Design review of an antibody Fv against a DUF4314 domain-containing protein

Target, from a DUF4314 domain-containing protein: MNKLLSCRYNMDTNRVEARFADGSAVAIDCVAIEDEYGSTPAQRAELDWLLCNRPLEYAQLVLGGEMEHYLSLGCDHGRLED

Starting Fv: VH: EVQLVESGGGLVQPGGSLRLSCAASGFTFDKYYMNWVRQAPGKGLEWVSWIRWNGSSTYYADSVKGRFTISRDNAKNSLSLQMNSLRDEDTAVYYCAREKNPPVPVGMDVWGQGTTVTVSS VL: DIQMTQSPSSVSASVGDRVTITCRASQGISDYLAWYQQKPGKAPKFLIYAASILQSGVPSRFSGSGSGTDFTLTISSLQPEDFATYYCLQQNEYPLTFGGGTKVEIK

A model of the two together, with the target as the first chain:
């Protein structure tokens, strides 16, 4: 079973680095994800919020093919910040 | 204490080039989206360009696409706008502006004083 | 591109008046709308985001409402420092676009 164990956002490479239970790793190219799913300011900002606050969830959404659905539910993080 | 200071404006002939700079201070520059916004004499505001915090992504208004290039140097806390093939309609005050919250597009909360570009024969 | 139509283009008002300014988007923009105030020779000042949320430090006499295509900025009791030009900005899609502005003048 290839379970996702951990993720981090590497700002220097602009990639999410994910590690799996079998010792394998992948790097998710954030520019490519933004180009595919982040066509509006709100979608791009939500993606960047995930990168900064929930990199594991970001990786799960990308690898599970669920990012488009996630973004369709709303892009509301940060709306309550002053 | 948060400040943006534009420079590099001036008089230029049509077809010429000019490079604007914006010096940022008082905040962690590499955590913010940045914008250029311009205002022609006696006219309204026009958004020009946007750049992501690490420079990996940019957008442009149709009126400047292909002629203007936004860039940033996060080590120097500076934003730039390279303007080529200038036209009379590019005459304006140019503002740099910081976007308030990177997670949600909230708006441009800090603006510079502006720098004036005049394109005239 | 989304066109933002602001009305009126100008309004004359007295101190104490209620002033209402509207923006209409050429297509739905949800609540991704901001309002700015600009005085002559100055950079714009950020007032409202997400159509209705006041920026910190903005007086409570300012309010915003709307969603979709029709948006309103209201000043409940105009003060001398409120004579300025007001702009809306849509942030639903690139390119970002401002409305044409509404100049609020002393009567």
């Amino acid at each position: 079973m290839n379970k996702l164990l951990s993720c981090r956002y590497n700002m220097d490479t602009n990639r999410v680095e994910a590690r799996f239970a079998d010792g394998s790793a992948v790097a998710i190219d954030c520019v490519a994800i933004e180009d595919e799913y982040g066509s509006t300011p709100a979608q791009r900002a939500e993606l960047d919020w995930l990168l900064c606050n929930r990199p594991l969830e970001y990786a799960q959404l990308v690898l599970g093919g669920e990012m488009e659905h996630y973004l369709s539910l709303g892009c509301d993080h940060g709306r309550l910040e002053d | 204490e948060v400040q943006l200071v534009e420079s590099g404006g001036g008089l230029v002939q049509p077809g010429g080039s000019l490079r604007l700079s914006c010096a940022a201070s008082g905040f962690t520059f590499d955590k913010y989206y940045m914008n250029w916004v311009r205002q022609a004499p006696g006219k309204g505001l026009e958004w020009v360009s946007w750049i992501r915090w690490n420079g990996s992504s940019t957008y442009y208004a149709d009126s400047v696409k292909g002629r203007f290039t936004i860039s940033r140097d996060n080590a120097k806390n500076s934003l730039s706008l390279q303007m080529n093939s200038l036209r009379d309609e590019d005459t304006a005050v140019y503002y740099c502006a910081r976007e308030k919250n990177p997670p949600v597009p909230v708006g441009m909360d800090v603006w510079g004083q502006g720098t004036t570009v005049t394109v005239s024969s | 591109d989304i066109q933002m139509t602001q009305s009126p283009s100008s309004v004359s008002a007295s101190v104490g008046d209620r002033v209402t300014i509207t923006c209409r988007a050429s297509q739905g923009i949800s609540d991704y709308l901001a309002w700015y105030q600009q005085k002559p020779g100055k950079a714009p000042k950020f007032l409202i985001y997400a159509a209705s949320i006041l920026q910190s430090g903005v007086p409570s006499r300012f309010s915003g409402s709307g969603s979709g295509t029709d948006f309103t900025l209201t000043i409940s009791s105009l003060q001398p420092e409120d004579f300025a030009t007001y702009y809306c900005l849509q942030q639903n899609e690139y390119p970002l676009t401002f409305g044409g502005g509404t100049k609020v003048e002393i009567k």

The site centres on a helical stretch of the target that presents P41, A42, R44, A45, D48, W49 and C52. Around it lie target Y9, M11, N14 and E34, and a loop carrying D76, G78 and R79. In the starting design, CDR-H1 and CDR-H2 gather around target D48, CDR-H3 and CDR-L1 span the helix and the loop, and CDR-L3 rests on target P41.

Binder residues are marked VH or VL and numbered sequentially along each chain, without an antibody numbering scheme. Each mutant is compared with its parent, the best design up to that point. Every structure and binding effect described here is a computational prediction, not a measurement.

The first mutant changes Y to Q at position 49 of VL, and its predicted bond with the target is about as strong as the parent's. Neither side chain holds a steady contact from this framework position. Elsewhere, VL Y32 picks up target R79 while VH P105 lets go of target A42. The ring seems to contribute little, and the parent stays as it is.

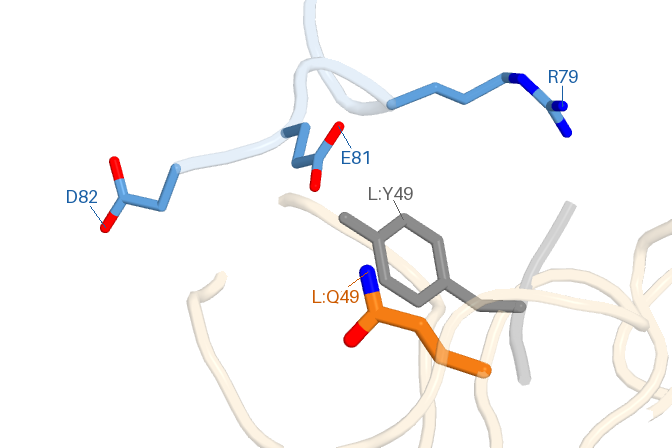
Y to Q at position 49 of VL near target R79, E81 and D82, with the old side chain gray, the new one orange and target residues blue. Here and below, any dashes link polar atoms that lie close in one sampled model; only those that persist from model to model count as bonds in the text.

With Y to S at position 94 of VL, predicted recognition of the target is far poorer. In the parent, this CDR-L3 tyrosine lies against target P41. The mutant cannot be placed on the target with confidence, so its contacts are unknown. Aromatic rings stack well on proline, and serine is probably too small to supply that surface. The change is dropped.

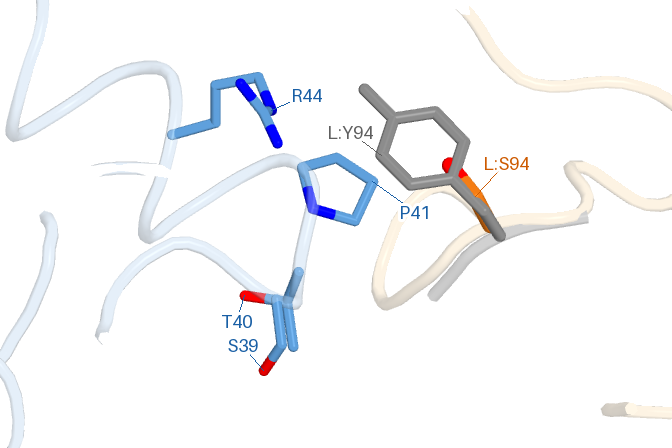
Y to S at position 94 of VL, laid onto the parent's pose, with target S39, T40, P41 and R44.

Modelled affinity after W to F at position 53 of VH stands far above that of the parent. The CDR-H2 tryptophan sits against target D48 and C52, and phenylalanine keeps both while adding target M11. A single ring may settle into this patch more easily than the bulky indole, with the methionine offering a good nonpolar partner. This mutant becomes the parent.

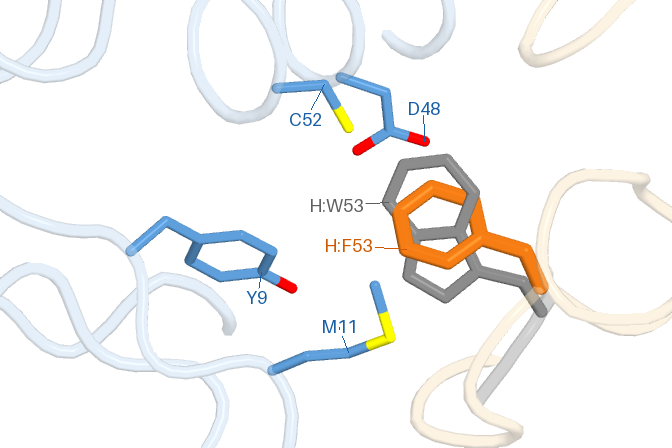
W to F at position 53 of VH, among target Y9, M11, D48 and C52.

For F to M at position 53 of VH, computed affinity falls. Methionine keeps the contact with target D48 but gives up M11 and C52. A new hydrogen bond from VH S56 to target N14 and packing of VL Y32 against target R79 do not make up the difference. A flexible chain probably covers the patch less well than a flat ring, and phenylalanine stays.

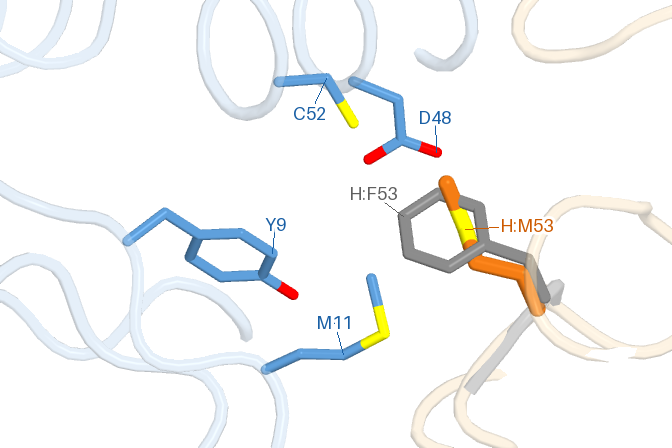
F to M at position 53 of VH, with target Y9, M11, D48 and C52.

The binding prediction for V to I at position 104 of VH is essentially no change. This CDR-H3 valine lies on target G78 and R79, and the longer isoleucine also reaches D76. Next door, VH P103 gains a hydrogen bond from its backbone to that of target E46. The added contacts bring no clear benefit, for reasons the structure leaves open, and the parent keeps valine.

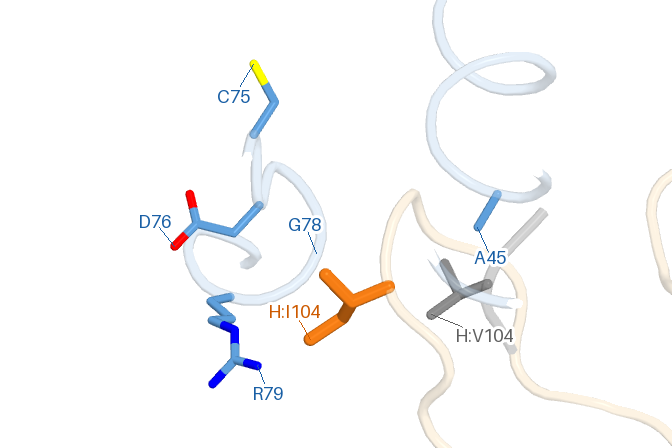
V to I at position 104 of VH, with the parent laid onto the mutant's pose, beside target A45, D76, G78 and R79.

When the change is Y to R at position 33 of VH, the bond with the target is predicted to be far weaker than in the parent. The CDR-H1 tyrosine both leans on target D48 and hydrogen bonds to it. Arginine might seem a natural partner for an aspartate, but the mutant yields no reliable bound structure. The position may need the ring's shape and the placement of its hydroxyl more than a positive charge. Tyrosine is retained.

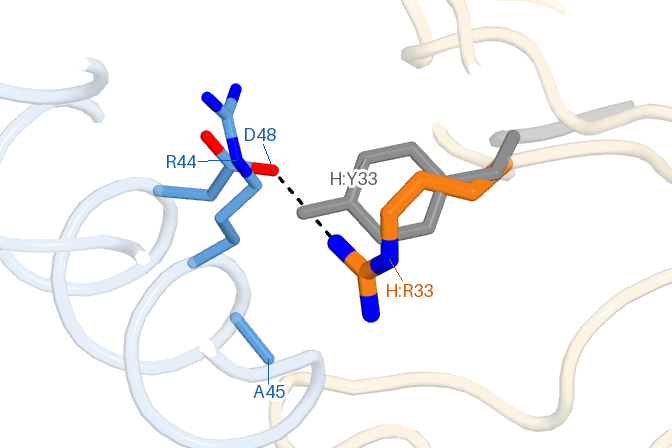
Y to R at position 33 of VH, next to target R44, A45 and D48.

After E to S at position 93 of VL, modelled recognition of the target is intact. Glutamate and serine alike only graze target P41 from this CDR-L3 position. Shortening the side chain and removing its charge thus appears to cost nothing the interface uses, and the parent is unchanged.

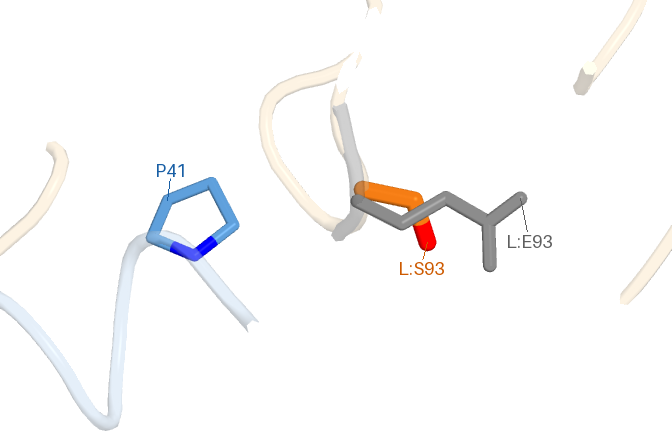
E to S at position 93 of VL, beside target P41.

Predicted affinity after F to Y at position 53 of VH stands below the parent's. Tyrosine still meets target M11 and D48 but no longer C52. Its hydroxyl may be hard to accommodate, through either bulk or polarity. Read alongside tryptophan and methionine, this suggests a preference for a compact, nonpolar ring, and phenylalanine is kept.

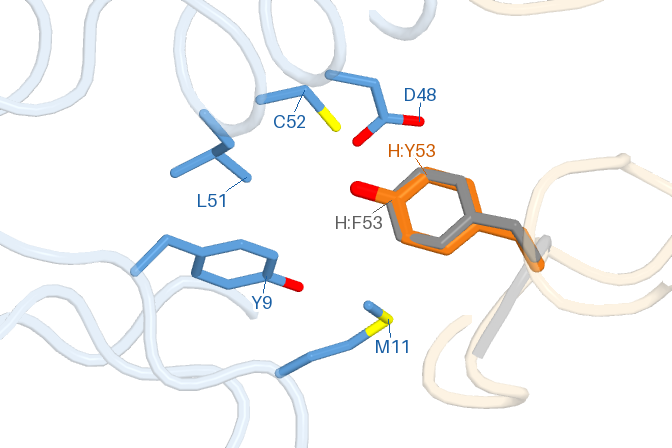
F to Y at position 53 of VH, with target Y9, M11, D48, L51 and C52.

For V to Y at position 106 of VH, expected affinity stays about level. The CDR-H3 valine just brushes target G78, and tyrosine finds no lasting partner. VH R52 gains packing against target E34, while VH V104 trades target R79 for A45. The larger ring seems to be tolerated without being used, and it is not carried forward.

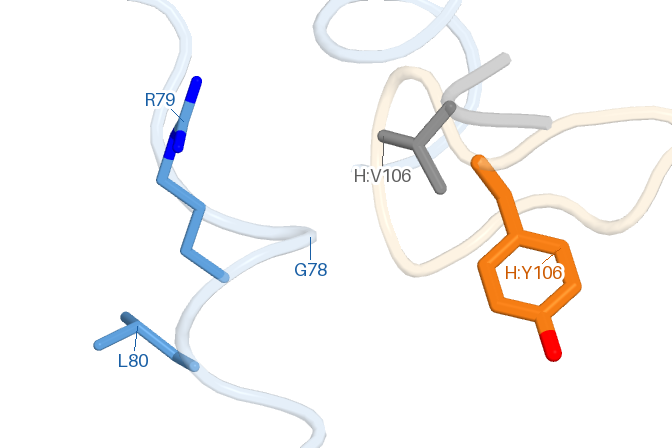
V to Y at position 106 of VH, near target G78, R79 and L80.

The computed verdict on Y to F at position 49 of VL is no real change in binding. In this parent the framework tyrosine skims target L80, E81 and D82, whereas phenylalanine makes no consistent contact. As with glutamine earlier, the result points to a position on the fringe of the site. Tyrosine remains.

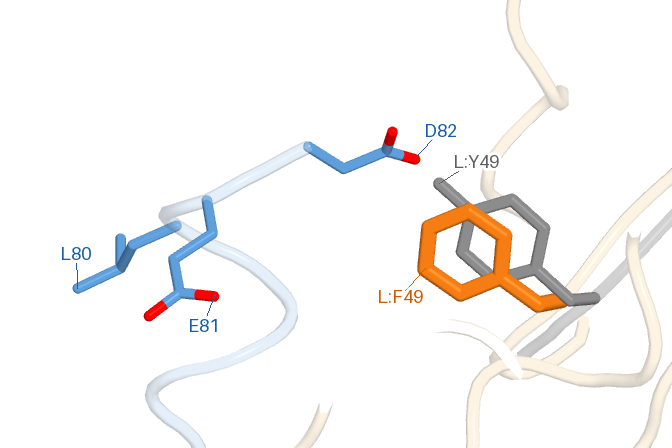
Y to F at position 49 of VL, near target L80, E81 and D82.

In the mutant with Y to Q at position 59 of VH, the modelled bond with the target is about as strong as in the parent. The CDR-H2 tyrosine lies along target R44 and hydrogen bonds to it. Glutamine keeps neither interaction, and VH V104 also loses target R79. That so little follows suggests the tyrosine's hold on the arginine is worth less than it looks. The parent stands.

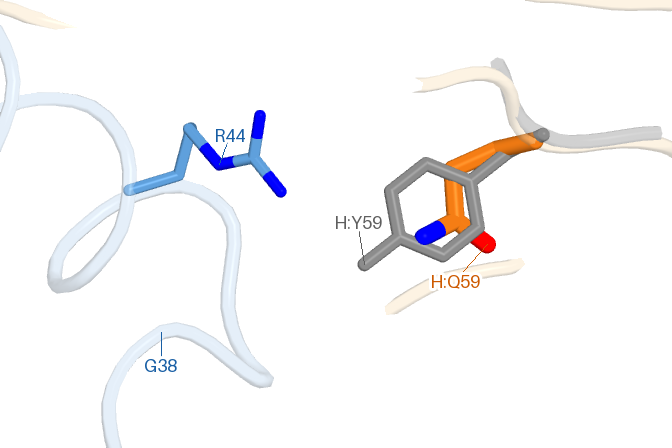
Y to Q at position 59 of VH, with target G38 and R44.

With Y to W at position 94 of VL, predicted recognition of the target is better. Where tyrosine rests on target P41 alone, tryptophan spreads over S39, T40, P41 and R44, covering the stretch where a loop enters the helix. Together with the serine result, this suggests that broad aromatic surface is what counts here. The mutant becomes the parent, carrying VH F53 and VL W94.

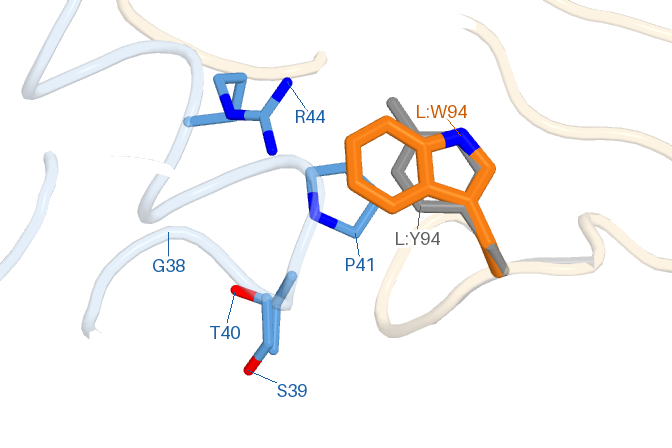
Y to W at position 94 of VL, with target G38, S39, T40, P41 and R44.

Computed affinity after Y to E at position 59 of VH stands above that of the parent. Glutamate replaces the hydrogen bond to target R44 with a salt bridge and packs against the same residue. Nearby, VH S57 moves its hydrogen bond from target R44 to E34, VH N54 gains one to target N14, and VH R52 settles against target D48. Since neutral glutamine makes no difference in the earlier parent, charge pairing is the likely cause, perhaps helped by these shifts in CDR-H2. The change is carried forward.

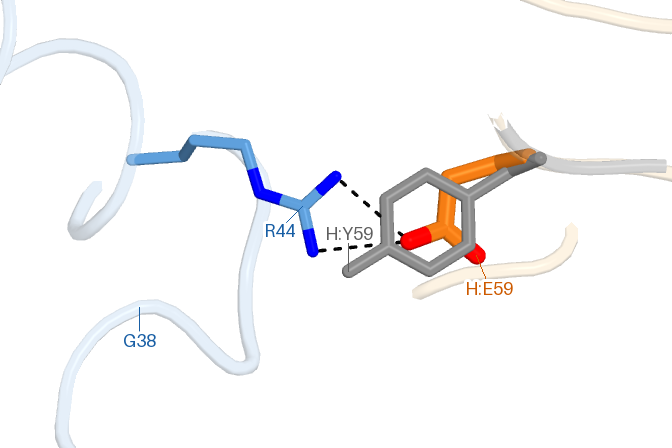
Y to E at position 59 of VH, with target G38 and R44.

For Y to Q at position 32 of VL, predicted affinity falls relative to the parent. This CDR-L1 tyrosine links two parts of the target, touching A42 in the helix and R79 in the loop while hydrogen bonding to D76. Glutamine manages only a glancing contact with target R79. VH S56 gains packing on target N14, and VH R52 loses its packing on target D48. The amide apparently cannot bridge helix and loop as the ring does, so tyrosine stays.

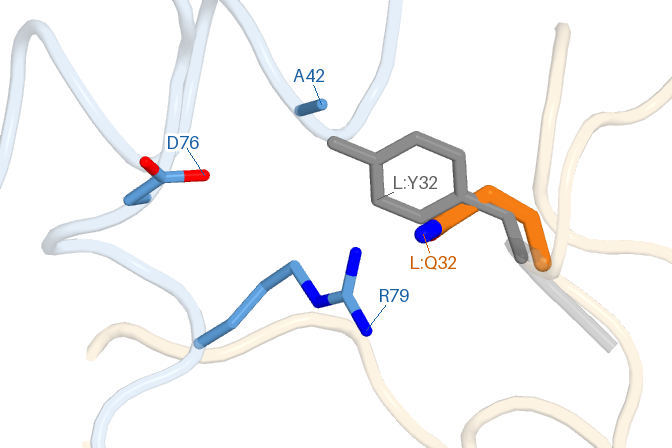
Y to Q at position 32 of VL, with target A42, D76 and R79.

The binding prediction for N to H at position 54 of VH is a loss. The CDR-H2 asparagine hydrogen bonds to target Y9, N14 and the backbone of M11, and also nestles against M11. Histidine keeps only the packing. In addition, VH F53 comes away from target Y9 and M11, and VH R52 stops packing against target D48. The larger ring probably cannot match the amide's bonding geometry and unsettles its neighbours. The change is not kept.

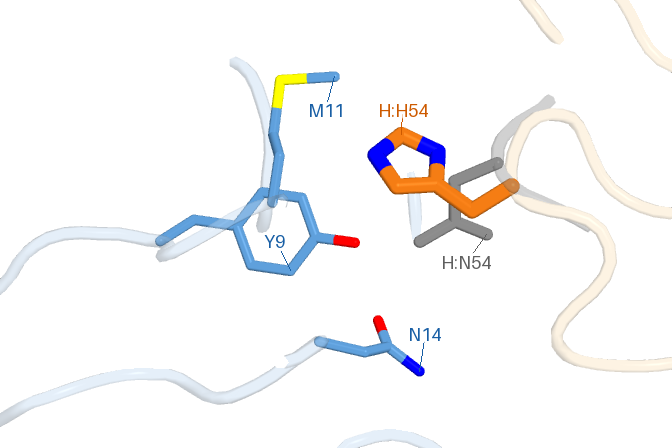
N to H at position 54 of VH, with target Y9, M11 and N14.

With Y to H at position 33 of VH, the expected bond with the target is far weaker than in the parent. Tyrosine here covers target A45 and D48 and hydrogen bonds to D48. No trustworthy arrangement emerges for the mutant, so its contacts cannot be read. Histidine is aromatic and can donate a hydrogen bond, but it is shorter. As with arginine, the likely problem is the loss of a ring and hydroxyl at just the right reach, and tyrosine stays.

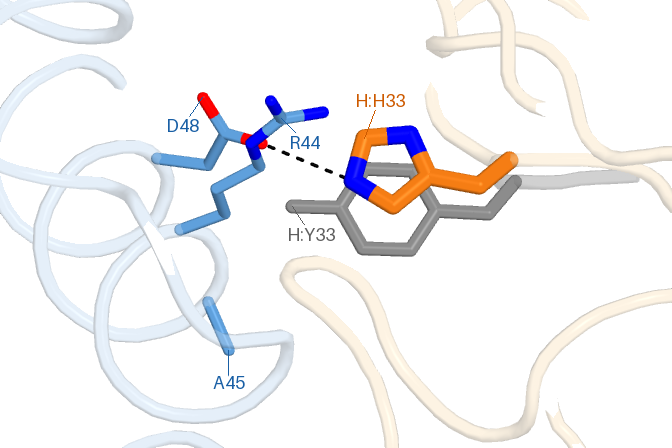
Y to H at position 33 of VH, with target R44, A45 and D48.

The best design of the series combines W to F at position 53 of VH, Y to E at position 59 of VH and Y to W at position 94 of VL. It is predicted to bind far better than the starting Fv, and its interface is modelled with confidence.

Final Fv: VH: EVQLVESGGGLVQPGGSLRLSCAASGFTFDKYYMNWVRQAPGKGLEWVSWIRFNGSSTEYADSVKGRFTISRDNAKNSLSLQMNSLRDEDTAVYYCAREKNPPVPVGMDVWGQGTTVTVSS VL: DIQMTQSPSSVSASVGDRVTITCRASQGISDYLAWYQQKPGKAPKFLIYAASILQSGVPSRFSGSGSGTDFTLTISSLQPEDFATYYCLQQNEWPLTFGGGTKVEIK

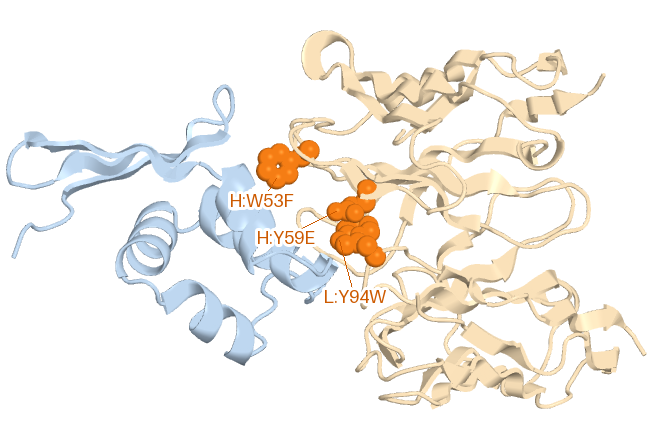
The whole final complex, with the target pale blue, the binder pale orange and the side chains that differ from the start as orange spheres.

The predictions favor a binder that lays aromatic rings along the target helix, each sized to its place. VH 33 calls for tyrosine against target A45 and D48. VH 53 does best with phenylalanine, which in the final complex lies on target Y9, M11 and D48. VL 94 prefers the broader tryptophan over target S39, T40 and P41, and VL 32 favors a tyrosine joining target A42 to D76 and R79.

Among polar positions, the predictions favor glutamate at VH 59, opposite target R44, and asparagine at VH 54, bonding to target Y9, N14 and the M11 backbone. The final model also has salt bridges from VH R52 to target E34 and D48 and from VL D31 to target R79, with VH W50, P103 and P105 lying against the helix. None of these residues is varied, so their individual worth is unknown.

The changes most to avoid, by prediction, are arginine or histidine at VH 33 and serine at VL 94, along with a return to tryptophan at VH 53. Methionine or tyrosine at VH 53, histidine at VH 54 and glutamine at VL 32 carry smaller but clear costs. The substitutions tried at VL 49, VL 93, VH 104 and VH 106 make little difference, so the predicted gains lie in well-fitted rings and an acidic partner for target R44.